Nanobody variants against an ABM domain-containing protein

The target was an ABM domain-containing protein, or possibly one domain of it, with this sequence: MTEVLEITTLQLAGGLTAADFIDANTDINAYLRRQPGFRWRRIVQREDRTILDIVAYDDLARARAGAAGITGEMGDSPVHDTIDHSTVDWQMTTVLQHVEGPRR

The binder was a 115-residue nanobody that started as: EVQLVESGGGLVQAGESLRLSCAASGSISDAYYLGWYRQPPGKQREGVAAIIFRGTIKYAESVKGRFAISKANAKNTVYLQMNSLRPEDTAVYYCKVIKDASTYWGQGTQVTVSS

In silico complex, binder last:
Amino acid sequence: MTEVLEITTLQLAGGLTAADFIDANTDINAYLRRQPGFRWRRIVQREDRTILDIVAYDDLARARAGAAGITGEMGDSPVHDTIDHSTVDWQMTTVLQHVEGPRR
Amino acid sequence: EVQLVESGGGLVQAGESLRLSCAASGSISDAYYLGWYRQPPGKQREGVAAIIFRGTIKYAESVKGRFAISKANAKNTVYLQMNSLRPEDTAVYYCKVIKDASTYWGQGTQVTVSS
Repeated sequence: MTEVLEITTLQLAGGLTAADFIDANTDINAYLRRQPGFRWRRIVQREDRTILDIVAYDDLARARAGAAGITGEMGDSPVHDTIDHSTVDWQMTTVLQHVEGPRR
Repeated sequence: EVQLVESGGGLVQAGESLRLSCAASGSISDAYYLGWYRQPPGKQREGVAAIIFRGTIKYAESVKGRFAISKANAKNTVYLQMNSLRPEDTAVYYCKVIKDASTYWGQGTQVTVSS
């Protein structure tokens, strides 16, 4: 199986901070931990304040199922009110190479 | 991949109505975002109306009460009903769809409103 990264870029809804977005993700993180094939999530912010949300899964099928539940099962999550949905860019990407750094 | 084709634009007089259509080559029933944008002459593209997942509808303040967005899932088509048109509504109108981790844009349709 080829690891897939679901990559989402977004702007926050007006007046909200990155901390507000992180706080609103508590239920989403719990949902992700229950998803078959979920590996890890990294939420980062560019210097222009754009949020980049990266979720790793075992494969594309797992990624699609996980993503579907974000708008389905988790459709009432407070996270959705923190996002300016008109700004969302959403992609599935295939990992071509992973290089592990030395421990420590 | 989804292709989007807008239609229904044209030349109309102020106060008249137009209905724009955006035909998708694939299903829109599971789309995350279905929206209309416009680019007025010499200005940046701006959002007009959107249907967001679970059916939430949003409008730009300048079109509230005059424009209505809708969809027909069976026809894979998004509509924009534009009533009480004004000269400032003159623009190229674009359809946008986000689904299956991809963003799709149409090529646009011209709407010209004369006084």

The target site spanned helical residues, including Arg64, Thr71, His80, His85 and Ser86, loop residues Gly75, Asp76, Asp84 and Val88, and a strand from Asp89 to Met92. Initially, the binder's CDR1 lay against His85, Ser86 and Val88, its CDR2 reached from His85 to Asp76, and its CDR3 ran along the strand. Numbering is sequential along each chain, and all changes were to the binder. Structures and binding outcomes alike were predictions, with no experimental measurements behind them.

The first variant combined p.Phe53Met in CDR2 with p.Ser102Gly in CDR3. Phe53 had rested on target Thr71, Gly75 and His80, and Ser102 had made a backbone hydrogen bond with target Trp90. Against the starting design, its predicted binding was judged better. Methionine covered the same patch, as a flexible nonpolar side chain can, and glycine kept the backbone bond. The contacts did not explain the gain, but the variant became the current lead.

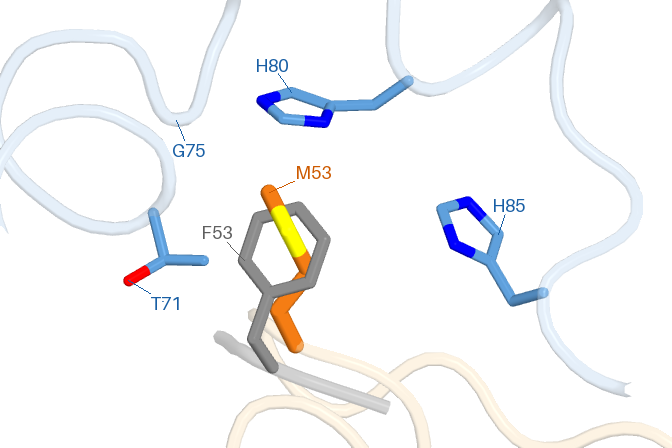
The p.Phe53Met change beside target Thr71, Gly75, His80 and His85, with the old side chain gray, the new one orange and target residues blue. Dashes in these pictures mark polar contacts in a single prediction; the description keeps to bonds found in a majority of the models.

In CDR1, p.Tyr32Arg was paired with p.Tyr33Val. Tyr32 had nestled among target Thr71, His85, Val88 and Trp90, hydrogen bonding to His85, while Tyr33 had touched His85 and Ser86. The model indicated severely impaired binding. No reliable pose emerged. A charged arginine probably suited the largely nonpolar surroundings of Tyr32 poorly, though valine may have contributed.

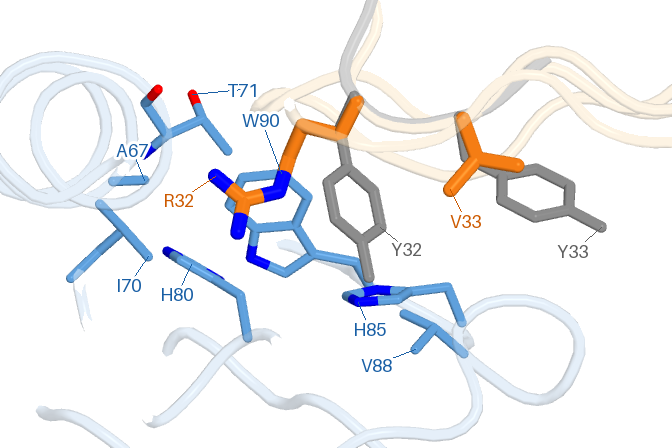
The p.Tyr32Arg and p.Tyr33Val changes, overlaid on the lead's pose near target Thr71, His85, Val88 and Trp90.

Another variant carried p.Arg54Gln in CDR2 and p.Ile98Leu in CDR3. Arg54 had lain against target Gly75 and formed a salt bridge with Asp76, and Ile98 had packed against target Val88 and Trp90. The pair was expected to weaken binding greatly. The binder could not be placed with confidence. Neutral glutamine cannot form a salt bridge, which offered one explanation, and leucine's different branching offered another.

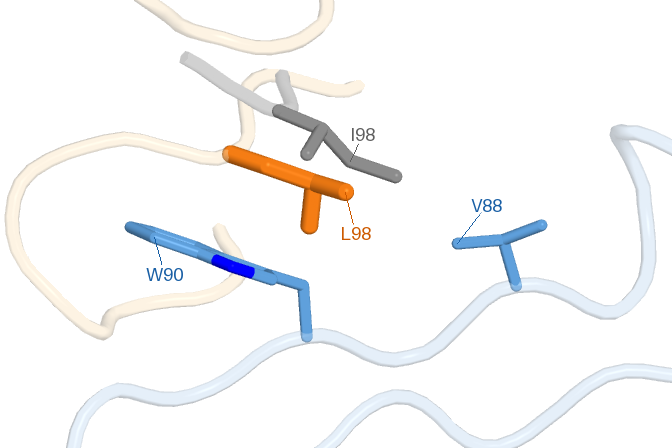
The p.Ile98Leu change beside target Val88 and Trp90.

The p.Ile98Leu change was also combined with p.Met53Arg. Met53 had covered target Thr71, Gly75 and His80, and Ile98 had met Val88 and Trp90. Compared with the current lead, this variant was predicted to reduce affinity sharply. Leu98 kept both partners. Arg53 stayed on His80, bonded to the Gly75 backbone and formed a salt bridge with target Asp81, but left Thr71. Binder Tyr32 gained His80 and lost Val88. The new polar bonds may not have repaid the lost packing.

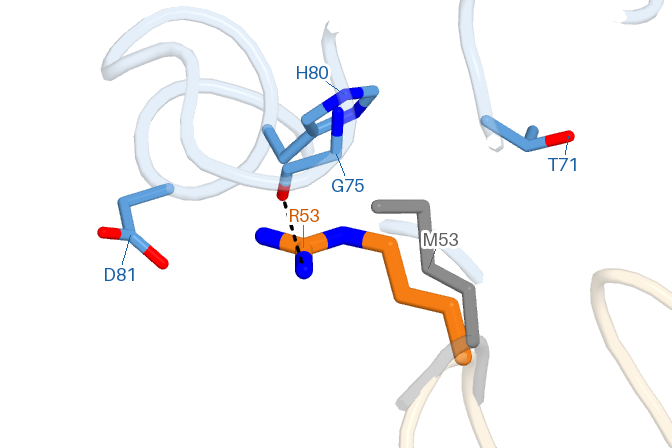
The p.Met53Arg change beside target Thr71, Gly75, His80 and Asp81.

Next, p.Tyr33Thr replaced the ring that lay on target His85 and Ser86, and p.Arg54Tyr replaced the partner of target Gly75 and Asp76. With both applied, modelled binding was much reduced. The complex had no dependable pose. Position 54 had again lost its positive charge, and threonine was perhaps too short to reach the target from position 33.

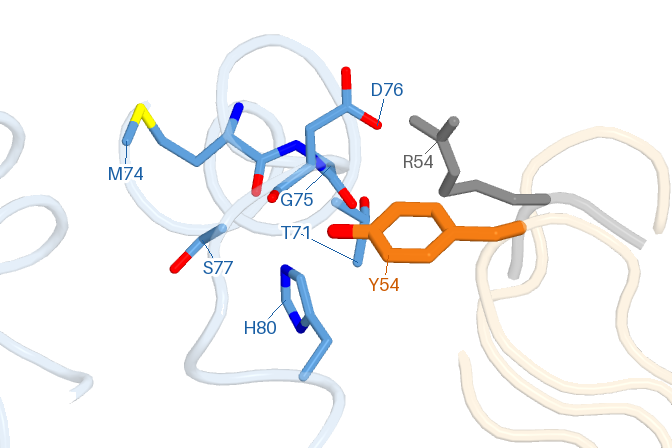
The p.Arg54Tyr change, overlaid on the lead's pose near target Gly75, Asp76 and His80.

A further variant joined p.Tyr33Thr to p.Asp100Glu in CDR3. Tyr33 had contacted target His85 and Ser86, whereas Asp100 had only grazed target Arg64. In the prediction, the pair appeared to impair binding badly. Its placement was uncertain. Since glutamate kept the charge of a peripheral residue, the small, β-branched threonine was the likelier cause, although it was never tested alone.

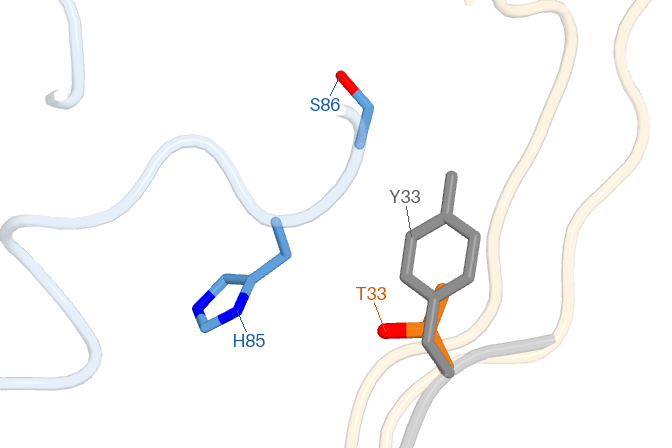
The p.Tyr33Thr change, overlaid on the lead's pose near target His85 and Ser86.

The p.Tyr32Arg change returned with p.Arg54Phe. Tyr32 had sat among target Thr71, His85, Val88 and Trp90, and Arg54 had paired with target Asp76. Against the current lead, computed binding was judged far worse. No trustworthy pose was found. The variant put a charge where a ring had packed and a ring where a charge had paired, and either mismatch might have sufficed.

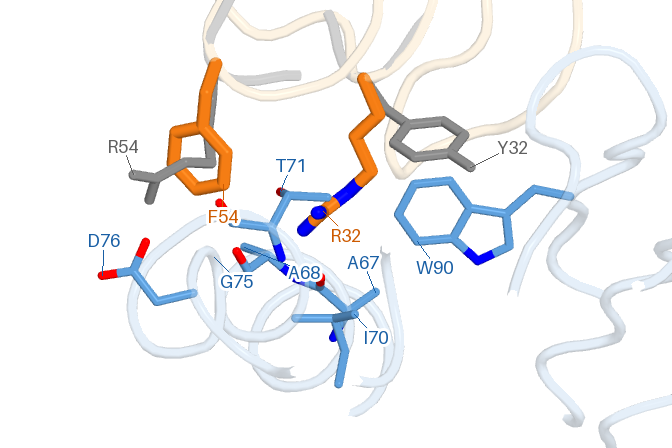
The p.Tyr32Arg and p.Arg54Phe changes, overlaid on the lead's pose near target Thr71, Gly75, Asp76 and Trp90.

Another pairing was p.Tyr32Ile with p.Asp100Phe. Tyr32 had supplied both packing and a hydrogen bond to target His85, while Asp100 had brushed target Arg64. The model pointed to greatly impaired binding. The pose was again unresolved. Isoleucine is nonpolar but lacks tyrosine's flat ring and hydroxyl, so greasiness alone may not serve at position 32. A bulky Phe100 could also have disturbed CDR3.

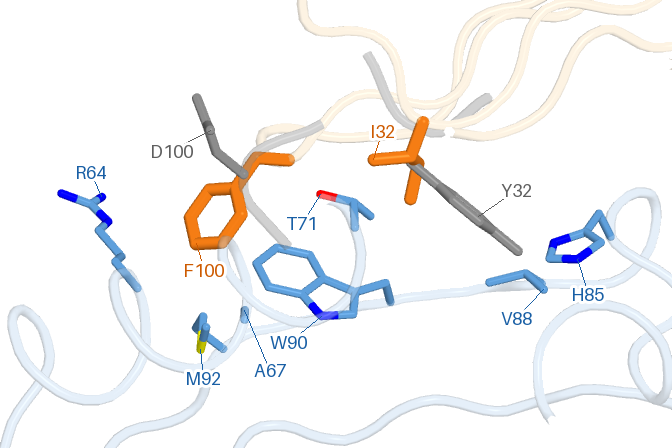
The p.Tyr32Ile and p.Asp100Phe changes near target Arg64, Thr71, His85, Val88 and Trp90.

The p.Tyr33Leu change came with the reversion p.Gly102Ser. Tyr33 had leaned on target His85 and Ser86, and Gly102 had bonded backbone to backbone with target Trp90. Together they were expected to improve binding. Leu33 touched only Ser86, and Ser102 merely skimmed Arg64 and Trp90. Binder Lys96 lost its bond to the Ser86 backbone, while binder Lys58 gained a salt bridge with target Asp84. Leucine may have let the binder settle differently while still reaching Ser86. This variant became the current lead.

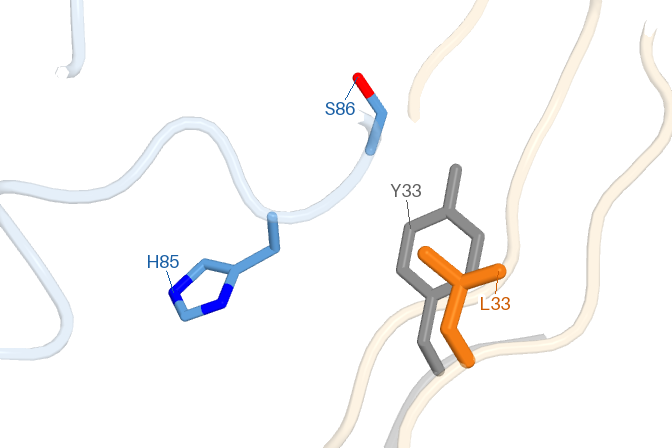
The p.Tyr33Leu change beside target His85 and Ser86.

In CDR2, p.Met53Phe was combined with p.Arg54Lys. Met53 had packed against target Thr71 and His80, and Arg54 had bonded to the Gly75 backbone and paired with Asp76. Compared with the current lead, the variant was predicted to enhance affinity. Phe53 and Lys54 kept all these contacts, leaving the gain without a clear explanation, though lysine notably preserved the positive charge. Both changes were carried forward in the current lead.

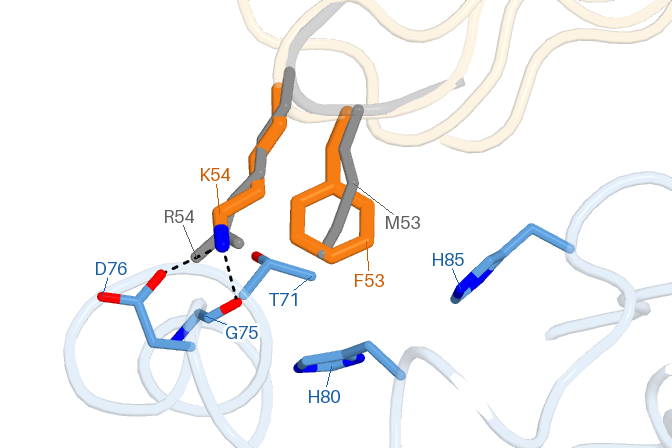
The p.Met53Phe and p.Arg54Lys changes beside target Thr71, Gly75, Asp76 and His80.

Then came p.Phe53Arg with p.Asp100Gly. Phe53 had rested on target Thr71 and His80, and the Asp100 backbone had by now formed a hydrogen bond to target Arg64. With these applied, predicted binding was greatly reduced. No credible pose remained. Arginine at 53 had now featured in two poor variants, suggesting that the patch preferred nonpolar cover, although glycine may also have loosened CDR3.

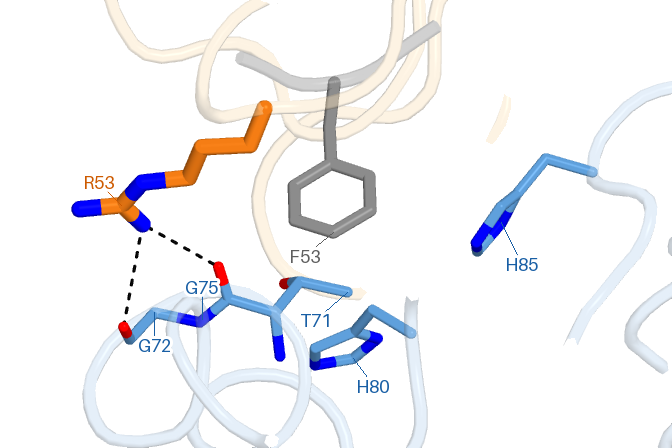
The p.Phe53Arg change near target Thr71, Gly75, His80 and His85.

The reversion p.Leu33Tyr was tried with p.Ile52Leu in CDR2. Leu33 had touched target Ser86, and Ile52 had touched target His85. In the model, the pair appeared to impair binding heavily. Leu52 kept His85, and Tyr33 met both His85 and Ser86. The bonds from binder Lys96 to Ser86 and from binder Ser102 to Trp90 returned, but the Lys58 salt bridge to target Asp84 disappeared. This mirrored the earlier shift, suggesting that tyrosine at 33 favored the older, weaker arrangement, though Leu52 could have shared responsibility.

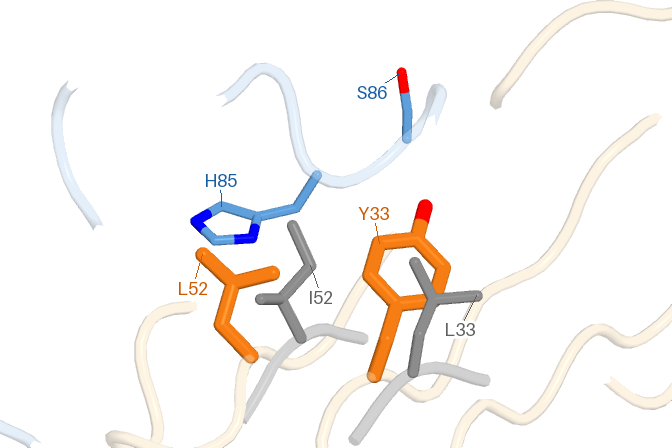
The p.Leu33Tyr and p.Ile52Leu changes beside target His85 and Ser86.

Another variant held p.Phe53Leu and p.Lys54Arg. Phe53 had covered target Thr71 and His80, and Lys54 had engaged the Gly75 backbone and Asp76. Against the current lead, its predicted binding was judged worse. Leu53 kept both contacts, but Arg54 only brushed Gly75 and made no salt bridge. That loss was a plausible cause. Arginine had reached Asp76 in earlier designs, so its fit probably depended on its neighbors.

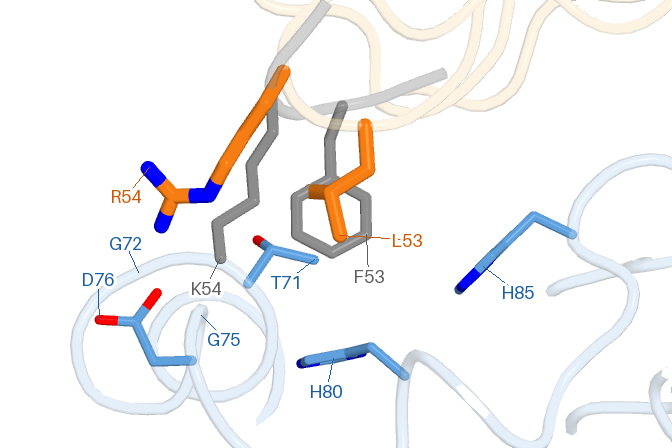
The p.Phe53Leu and p.Lys54Arg changes beside target Thr71, Gly75, Asp76 and His80.

The p.Leu33Trp change was paired with p.Thr103Tyr in CDR3. Leu33 had packed against target Ser86, and Thr103 had hydrogen bonded to target Asp89 and the Trp90 backbone. The model indicated drastically impaired binding. It gave no convincing pose. Both replacements were much larger, so tryptophan may have crowded Ser86, or tyrosine may have broken the close pairing with the strand.

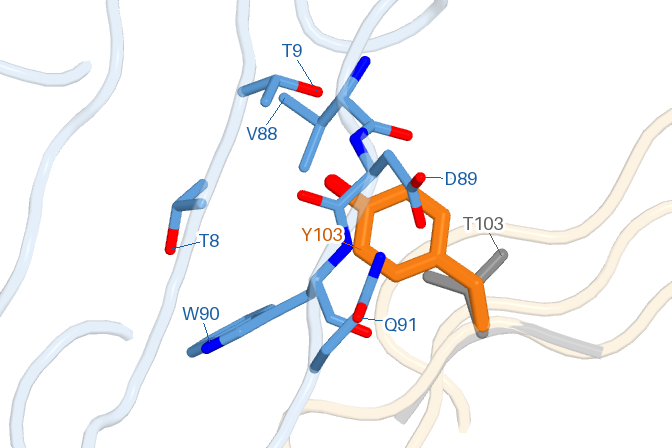
The p.Thr103Tyr change, overlaid on the lead's pose near target Val88, Asp89, Trp90 and Gln91.

The p.Tyr32Trp change accompanied p.Lys58Glu in CDR2. Tyr32 had packed among target Thr71, His85, Val88 and Trp90 and bonded to His85, while Lys58 had paired with target Asp84. The combination was expected to weaken binding substantially. Trp32 retained the packing but lost the hydrogen bond, and Glu58 placed a negative charge near Asp84. Repulsion probably hurt, and the missing hydroxyl may have added to it.

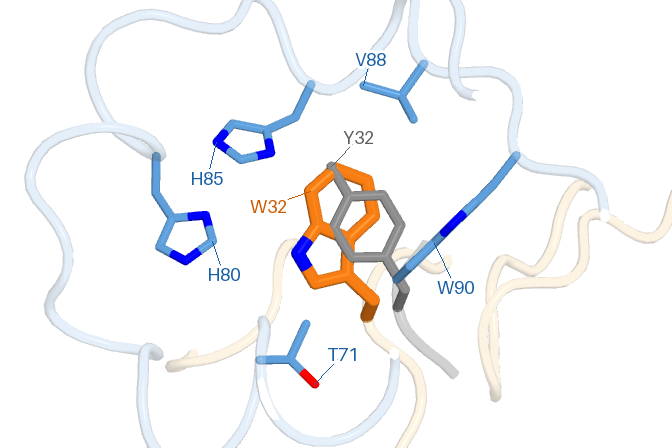
The p.Tyr32Trp change among target Thr71, His80, His85, Val88 and Trp90.

The p.Phe53Tyr change was combined with p.Lys96Ser in CDR3. Phe53 had lain on target Thr71 and His80, and Lys96 had hydrogen bonded to the backbone of target Val88. Compared with the current lead, the variant was predicted to reduce affinity severely. Its pose could not be established. Serine was probably too short to replace lysine's bond, and the added hydroxyl at 53 may have fitted poorly.

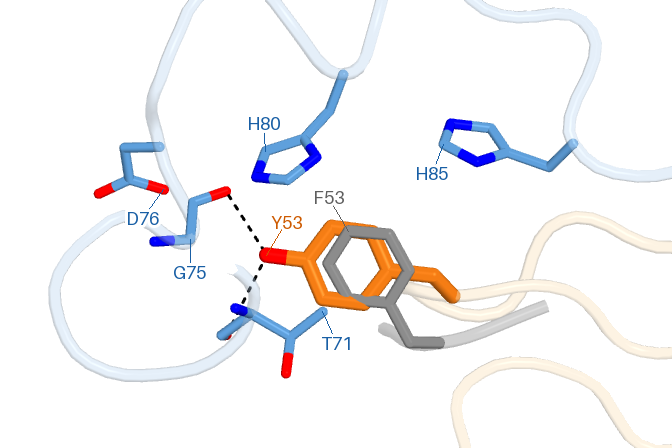
The p.Phe53Tyr change near target Thr71, Gly75, Asp76, His80 and His85.

The best design overall differed from the start only by p.Tyr33Leu and p.Arg54Lys, since positions 53 and 102 had reverted. It had a confidently modelled interface and was predicted to bind far better than the start. Its sequence was: EVQLVESGGGLVQAGESLRLSCAASGSISDAYLLGWYRQPPGKQREGVAAIIFKGTIKYAESVKGRFAISKANAKNTVYLQMNSLRPEDTAVYYCKVIKDASTYWGQGTQVTVSS

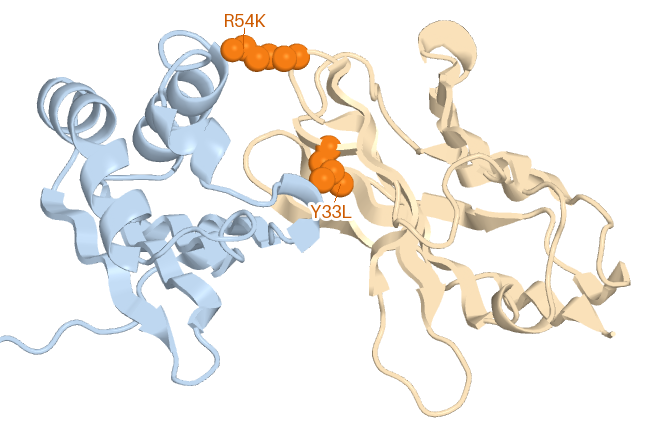
The whole final complex, with the target pale blue, the binder pale orange and side chains that differ from the start as orange spheres.

Because changes always came in pairs, preferences at single positions remained inferences. The predictions favored a nonpolar core on the binder: Tyr32 among target Thr71, His85, Val88 and Trp90, with its hydroxyl available to His85, Leu33 on Ser86, Ile52 on His85, phenylalanine or methionine at 53 over Thr71 and His80, and Ile98 against Val88 and Trp90. Around this core they favored positive charges, with Lys54 facing target Asp76 and Lys58 facing Asp84. Hydrogen bonds completed the interface, from binder Tyr37 to Ser86, Lys96 to Val88, the Asp100 backbone to Arg64, and the small, polar Thr103 to Asp89 and Trp90.

The predictions argued against variants that replaced Tyr32, put arginine at 53, removed the charge at 54 or reversed it at 58. They also disfavored those with short β-branched residues or tryptophan at 33, leucine at 52 or 98, serine at 96, a substitute for Asp100, or a bulky ring at 103.